# Mutations in a minibinder against an AraC effector-binding domain

The target is an AraC effector-binding domain-containing protein from Halalkalibacterium halodurans.

Target sequence: MNTNELLPFTIVEQNERKMIGFKLEGPYARMNEIGMLWETFNQRVSEIDHLVQDDLSFGIVQDRERDFTYYAAVEVSSFTKVPEGMATIILPTCRYAVFTHKGPQNKFSETVVAALKSLKESGYEKDSDNYWLEGYDDHRFSPELDNSECDIYFPLKAN

Starting binder sequence: NDLDLLTQLFVMLSPLGYYMYIYSRGKGEEIREAIEEAFKTAVEMLEDGASAEEIIEFLKEFLEQ

Computed backbone of the complex, before any changes:
């Protein structure tokens, strides 16, 4: 039996952040390329200088009606060096509702559904014109394991 | 409301792509074709104008494995 309890979350404010990684943009048919994007990113992440936190990477997502933009990226303190073929993005100052997915990655969508429900029923409004984030901490994330964790960041509309 | 359904659809499609990536690496090859077909079908439904709700219902059977 499914529980109808609201998934807990916290509100955090993040200042503007610089990200370096790989960009994938196109129709939804290209979503099967996201795995390879992460493989390429993981093989080349050592080329990136000025990492803010070297064990934390992000999926940066904008899902639109007919297409999407996705980055596999890490936060950096500077764009002094951008390795060949990598992309940059600057995330704006934004409040986020932060949820944690606990479990194997094949259950991630269930957590996102619960998080969207929790956010709406708690009176917050997701800012669909901004990127939402998947946060992957190397110390917590093991996608095939039942005890894996990753974070979900929903951007909130400004007051 | 439609925007929340788009995010739900994205995250249902993203795990299928992740499983295609993982299982293409060997041990999971016996189910890889089923995952590829589910992804292809969902994308075709989207491109043919099926609603996010219809596609989500289709995908739920695969995500409960």
């Amino acid at each position: 039996m499914n529980t109808n309890e609201l998934l807990p979350f916290t509100i955090v404010e993040q200042n503007e952040r610089k990200m370096i990684g790989f960009k994938l943009e196109g129709p939804y048919a290209r979503m099967n390329e996201i795995g390879m994007l992460w493989e390429t990113f993981n093989q080349r992440v050592s080329e990136i200088d000025h990492l803010v936190q070297d064990d934390l990477s992000f999926g940066i997502v904008q899902d639109r009606e007919r297409d999407f933009t996705y980055y596999a990226a890490v936060e950096v303190s500077s764009f002094t060096k951008v390795p060949e073929g990598m992309a940059t993005i600057i995330l704006p100052t934004c409040r986020y509702a932060v949820f944690t997915h606990k479990g194997p990655q094949n259950k991630f969508s269930e957590t996102v559904v619960a998080a969207l429900k929790s956010l709406k029923e708690s009176g917050y409004e997701k800012d669909s014109d901004n990127y939402w984030l998947e946060g992957y901490d190397d110390h917590r994330f093991s996608p095939e394991l039942d005890n894996s964790e990753c974070d979900i960041y929903f951007p909130l509309k400004a007051n | 409301n439609d925007l929340d359904l788009l995010t739900q659809l994205f995250v249902m499609l993203s795990p299928l792509g992740y499983y295609m990536y993982i299982y293409s690496r060997g041990k999971g090859e016996e189910i890889r074709e089923a995952i590829e077909e589910a992804f292809k079908t969902a994308v075709e439904m989207l491109e043919d104008g099926a609603s996010a709700e219809e596609i989500i219902e289709f995908l739920k059977e695969f995500l409960e494995q």

All structures and effects on binding described here are computed predictions rather than measurements.

## The surface around target N32

The first trial introduces F39K into the binder, and the predicted outcome is a decline in binding. In the baseline, which is the best design so far, F39 projects from helix 2 against target A29, M31 and N32. With lysine, the binder can no longer be placed on the target with confidence. This largely nonpolar patch probably suits an aromatic ring better than a flexible, charged side chain. F39 is retained.

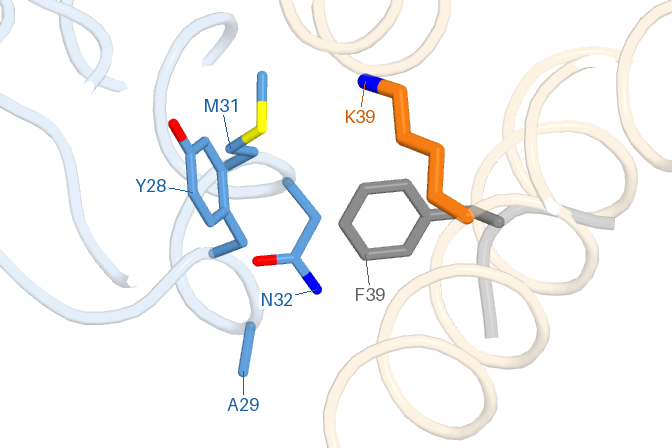
Binder mutation F39K beside target Y28, A29, M31 and N32, with the old side chain in gray, the new one in orange and target residues in blue. Dashes in these pictures mark polar contacts in a single prediction; a bond that most other predictions lack is treated as absent in the text.

If Y21M and F39E are made together, the binder is expected to bind worse. Its Y21, on helix 1, lies against target G35 and E39 in the baseline, so two aromatic contacts are replaced at once. The modelled placement is again uncertain. A charge at position 39 may be the cause, as with lysine, but the effect of Y21M cannot be separated. Neither mutation is kept.

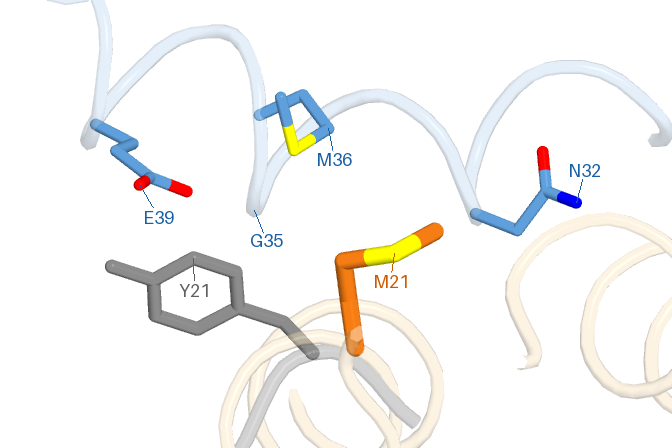
Binder mutation Y21M, with target N32, G35, M36 and E39.

M20A leaves predicted affinity about as it is. The binder's M20 reaches from helix 1 to target N32, whereas the short alanine makes no lasting contact. That interaction appears to contribute little, and the baseline stands.

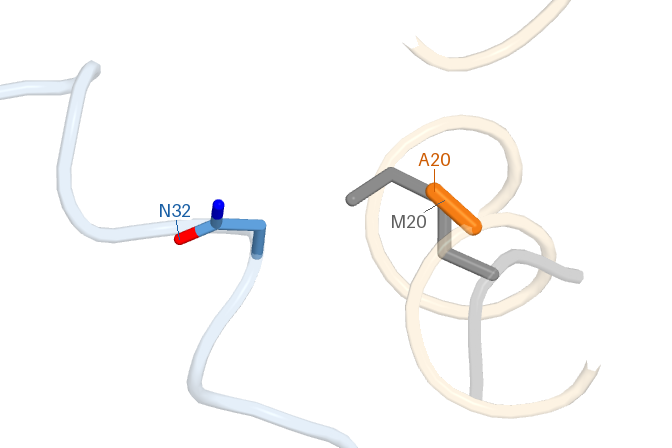
Binder mutation M20A, with target N32.

In mutant M20I, predicted binding is likewise roughly preserved. The branched isoleucine also gives up target N32, while elsewhere binder T7 gains a hydrogen bond to target K126. Two differently shaped replacements now suggest that position 20 is tolerant. Methionine stays.

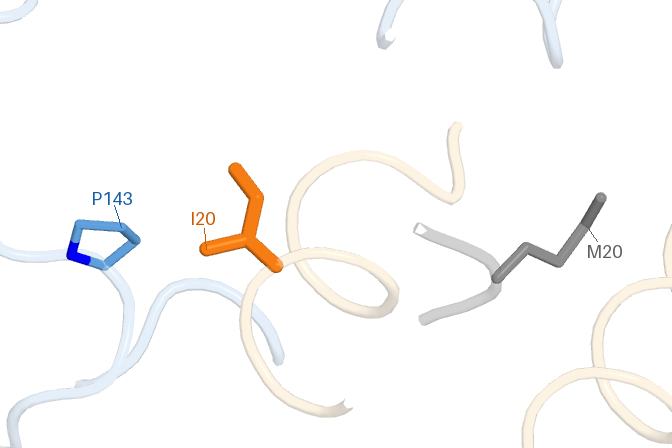
Binder mutation M20I, with target P143 and the old binder superimposed on the new pose.

## The surfaces around target S109 and Y28

The next change is P15D, and the computed outcome is an improvement. The proline in binder helix 1 has no persistent target contact, but aspartate forms a hydrogen bond to the backbone of target S109. This residue lies near the start of a helix, where exposed backbone amides are good partners for a carboxylate. The new bond plausibly explains the gain, though removing proline may also relax the binder's helix. D15 enters the baseline.

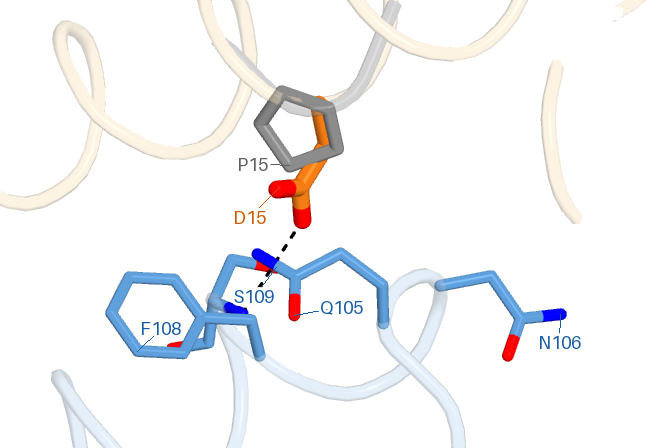
Binder mutation P15D, with target Q105, N106, F108 and S109.

With L46I, the binder is expected to bind about equally well. Both isomers rest against target Y28 from helix 2, so the ring seems to accept either branching pattern in a hydrophobic partner. L46 remains.

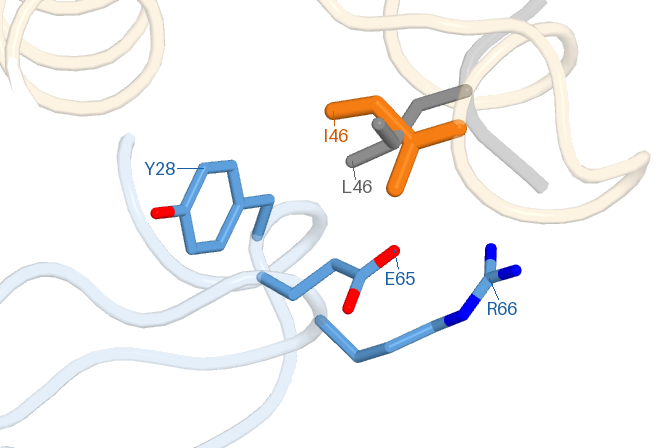
Binder mutation L46I, with target Y28, E65 and R66.

L6R improves predicted affinity. Leucine at this position, early in helix 1, touches only target E65. Arginine extends along target D63, R64 and E65, forming a salt bridge with D63 and a hydrogen bond to its backbone. A long cationic side chain complements this acidic stretch, which probably outweighs the loss of contact between binder F39 and target A29. R6 is carried forward.

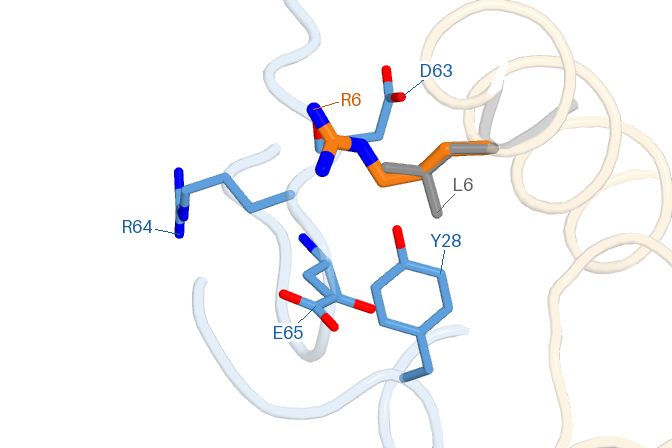
Binder mutation L6R, with target Y28, D63, R64 and E65.

The triple mutant V11A, I31K and K60Q shows enhanced binding in the prediction. On helix 1, alanine keeps valine's contacts with target S109 and V112 but no longer reaches W132. Binder positions 31 and 60, on helices 2 and 3, have no consistent target contact before or after, while binder F39 regains target A29. A smaller residue at position 11 might let the helix settle more comfortably, but no mutation can be credited individually. All three join the baseline.

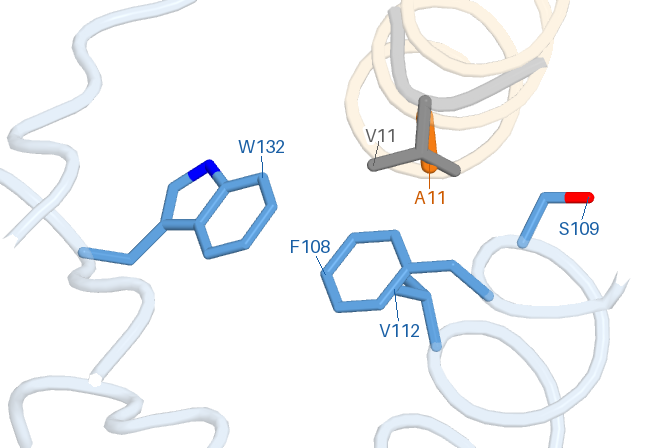
Binder mutation V11A, with target F108, S109, V112 and W132.

## The edge near target E144

The binder next receives I22E, and the predicted result is an improvement. Isoleucine, late in helix 1, only grazes target E144, and glutamate puts a negative charge close to that acidic residue. Such a pairing should be repulsive, so the contacts do not explain the gain. E22 is adopted.

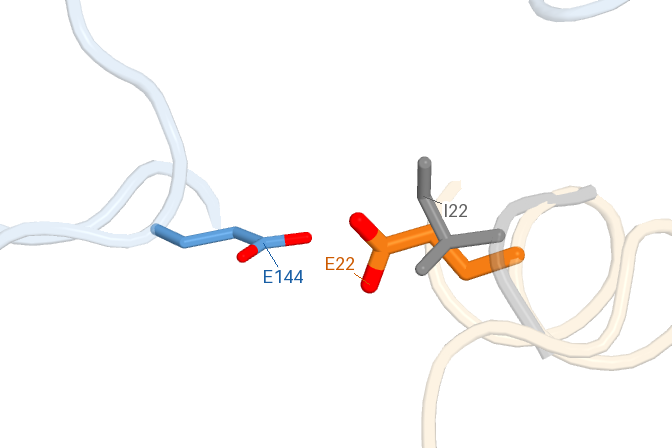
Binder mutation I22E, with target E144.

If E22D is then made, the binder is predicted to bind about as well as before. The shorter aspartate no longer stays near target E144, and binder R25 loses its salt bridge with target E39. The two changes may offset each other, or both may be minor. The baseline keeps E22.

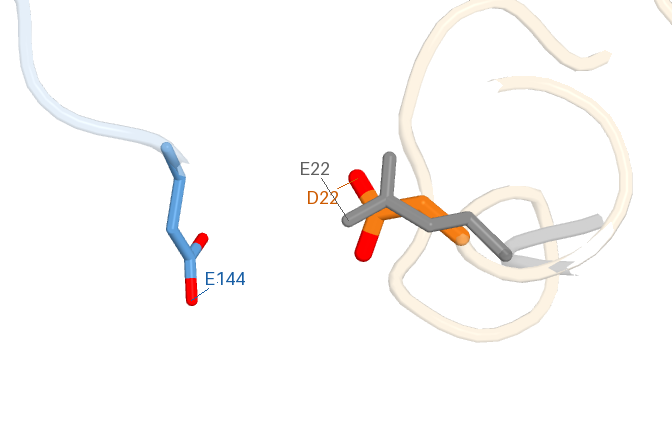
Binder mutation E22D, with target E144.

## The face of binder helix 1

D4E leaves computed affinity essentially unchanged. In the current baseline, binder D4 lies against target L116. The longer glutamate trades that contact for a salt bridge with target K120, while the bridge between binder R25 and target E39 disappears. A new ion pair thus brings no net benefit here, and D4 is retained.

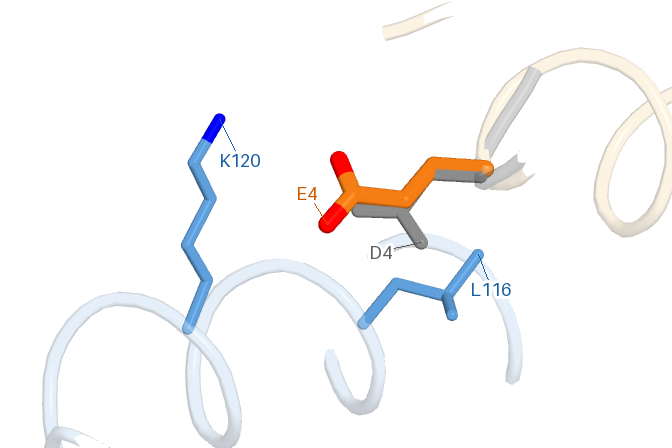
Binder mutation D4E, with target L116 and K120.

In the double mutant L3Q and R6Q, predicted binding is largely preserved. Binder Q3 sits more firmly against target S128, which leucine only brushes. Binder Q6 gives up arginine's contact with target D63 but stays against R64 and E65, and hydrogen bonds to target Y28 and the R64 backbone. Neutral polar contacts may therefore substitute for the positive charge, although Q3 could be compensating. The baseline is unchanged.

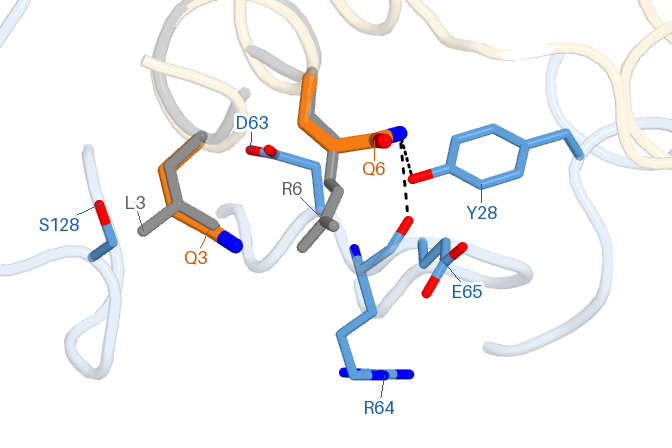
Binder mutations R6Q and L3Q, with target Y28, D63, R64, E65 and S128.

R6K and F10S are introduced together, and the predicted outcome is a steep decline. Binder F10 occupies a pocket formed by target Y28, M31, V61, D63, F68 and W132, whereas serine offers only a hydrogen bond to D63. Binder K6 contacts just target E65, hydrogen bonding to its backbone. Binder T7 also loses its backbone hydrogen bond to target D63, and binder R25 its salt bridge with target E39. Emptying a largely hydrophobic pocket is the likeliest cause, though the lysine may contribute. Both mutations are discarded.

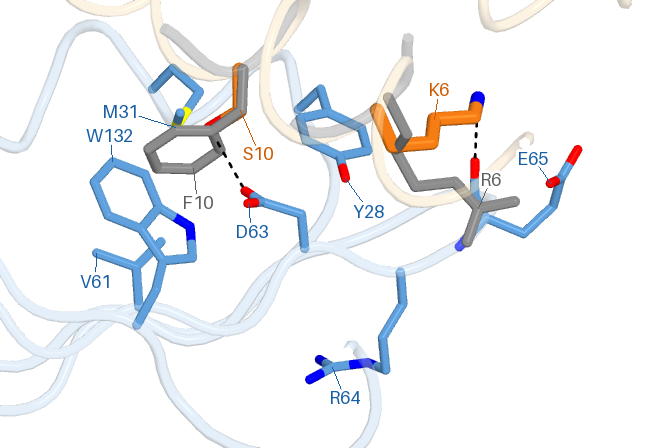
Binder mutations F10S and R6K, with target Y28, M31, V61, D63, R64, E65 and W132.

With L3G and R6M, the binder is expected to bind better. Binder G3 makes only glancing contacts with target D63, K126 and S128. Binder M6 leaves target D63 and R64, keeps E65 and lays its nonpolar chain against Y28. Nearby, binder T7 gains target K126 and F154, and binder F10 gains Y70, although binder Y21 loses its packing against target E39. These shifts suggest that the start of helix 1 seats more closely, but either mutation could be responsible. Both are carried forward.

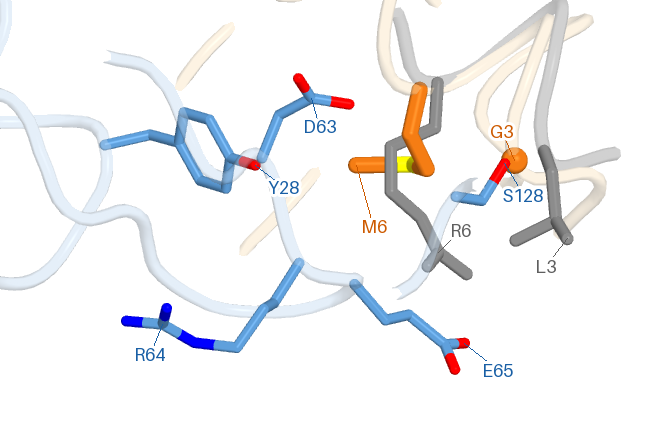
Binder mutations R6M and L3G, with target Y28, D63, R64, E65 and S128.

Y19L leaves predicted affinity much as it is. Leucine maintains the tyrosine's contact with target N106, so neither the ring nor the hydroxyl seems necessary. Elsewhere, binder M12 gains target S109 and binder M20 loses target N32. Y19 stays.

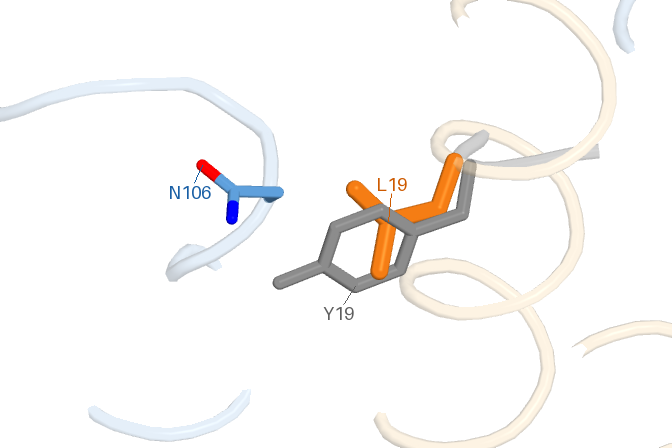
Binder mutation Y19L, with target N106.

Mutant F10L also roughly preserves computed binding. Leucine keeps phenylalanine's contacts with target M31, V61, D63 and F68, loses Y70 and W132, and adds Y28. Set beside the serine variant, this suggests that the pocket needs hydrophobic bulk more than aromaticity. The baseline retains F10.

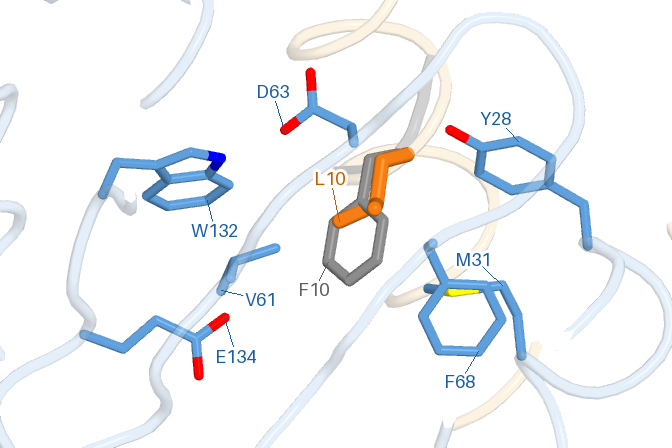
Binder mutation F10L, with target Y28, M31, V61, D63, F68, W132 and E134.

## The interface as a whole

The best design carries L3G, L6M, V11A, P15D, I22E, I31K and K60Q. It is predicted to bind far better than the starting binder, and its interface is modelled with confidence.

Final binder sequence: NDGDLMTQLFAMLSDLGYYMYEYSRGKGEEKREAIEEAFKTAVEMLEDGASAEEIIEFLQEFLEQ

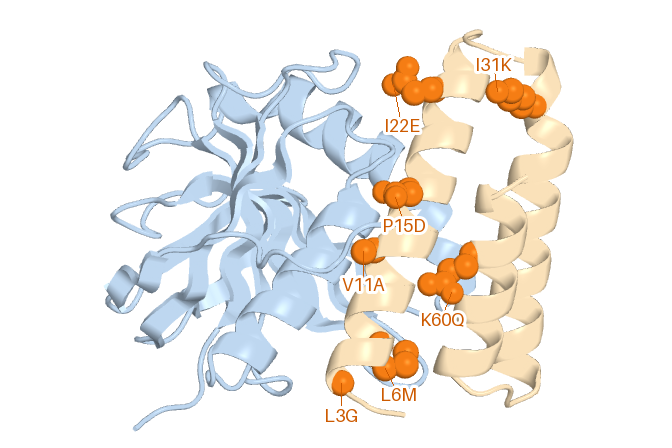
The whole final complex, with the target in pale blue, the binder in pale orange and side chains that differ from the start as orange spheres.

The predictions favor a binder with two hydrophobic anchors. Position 10 calls for a bulky nonpolar side chain, phenylalanine or leucine, in the pocket around target M31, V61 and F68. Position 39 is best left as phenylalanine against target A29, M31 and N32. Beside it, binder L13, V43 and L46 cover target Y28, with isoleucine also accepted at 46.

Among polar contacts, the predictions favor aspartate at binder position 15, hydrogen bonded to target S109. Binder T7, never itself varied, bonds to target D63 and K126 in the best design. Position 6 accommodates long side chains of differing chemistry, and the preferred combination is methionine there with glycine at 3. Alanine suffices at 11, facing target S109 and V112. Glutamate or aspartate suits 22 for reasons the contacts leave open, and positions 4, 19 and 20 tolerate the replacements tried.

The changes to avoid are a charge at binder position 39 and, probably, a small polar residue at 10. Extra salt bridges and hydrogen bonds do not reliably raise predicted affinity, and are unlikely to make up for the loss of either anchor.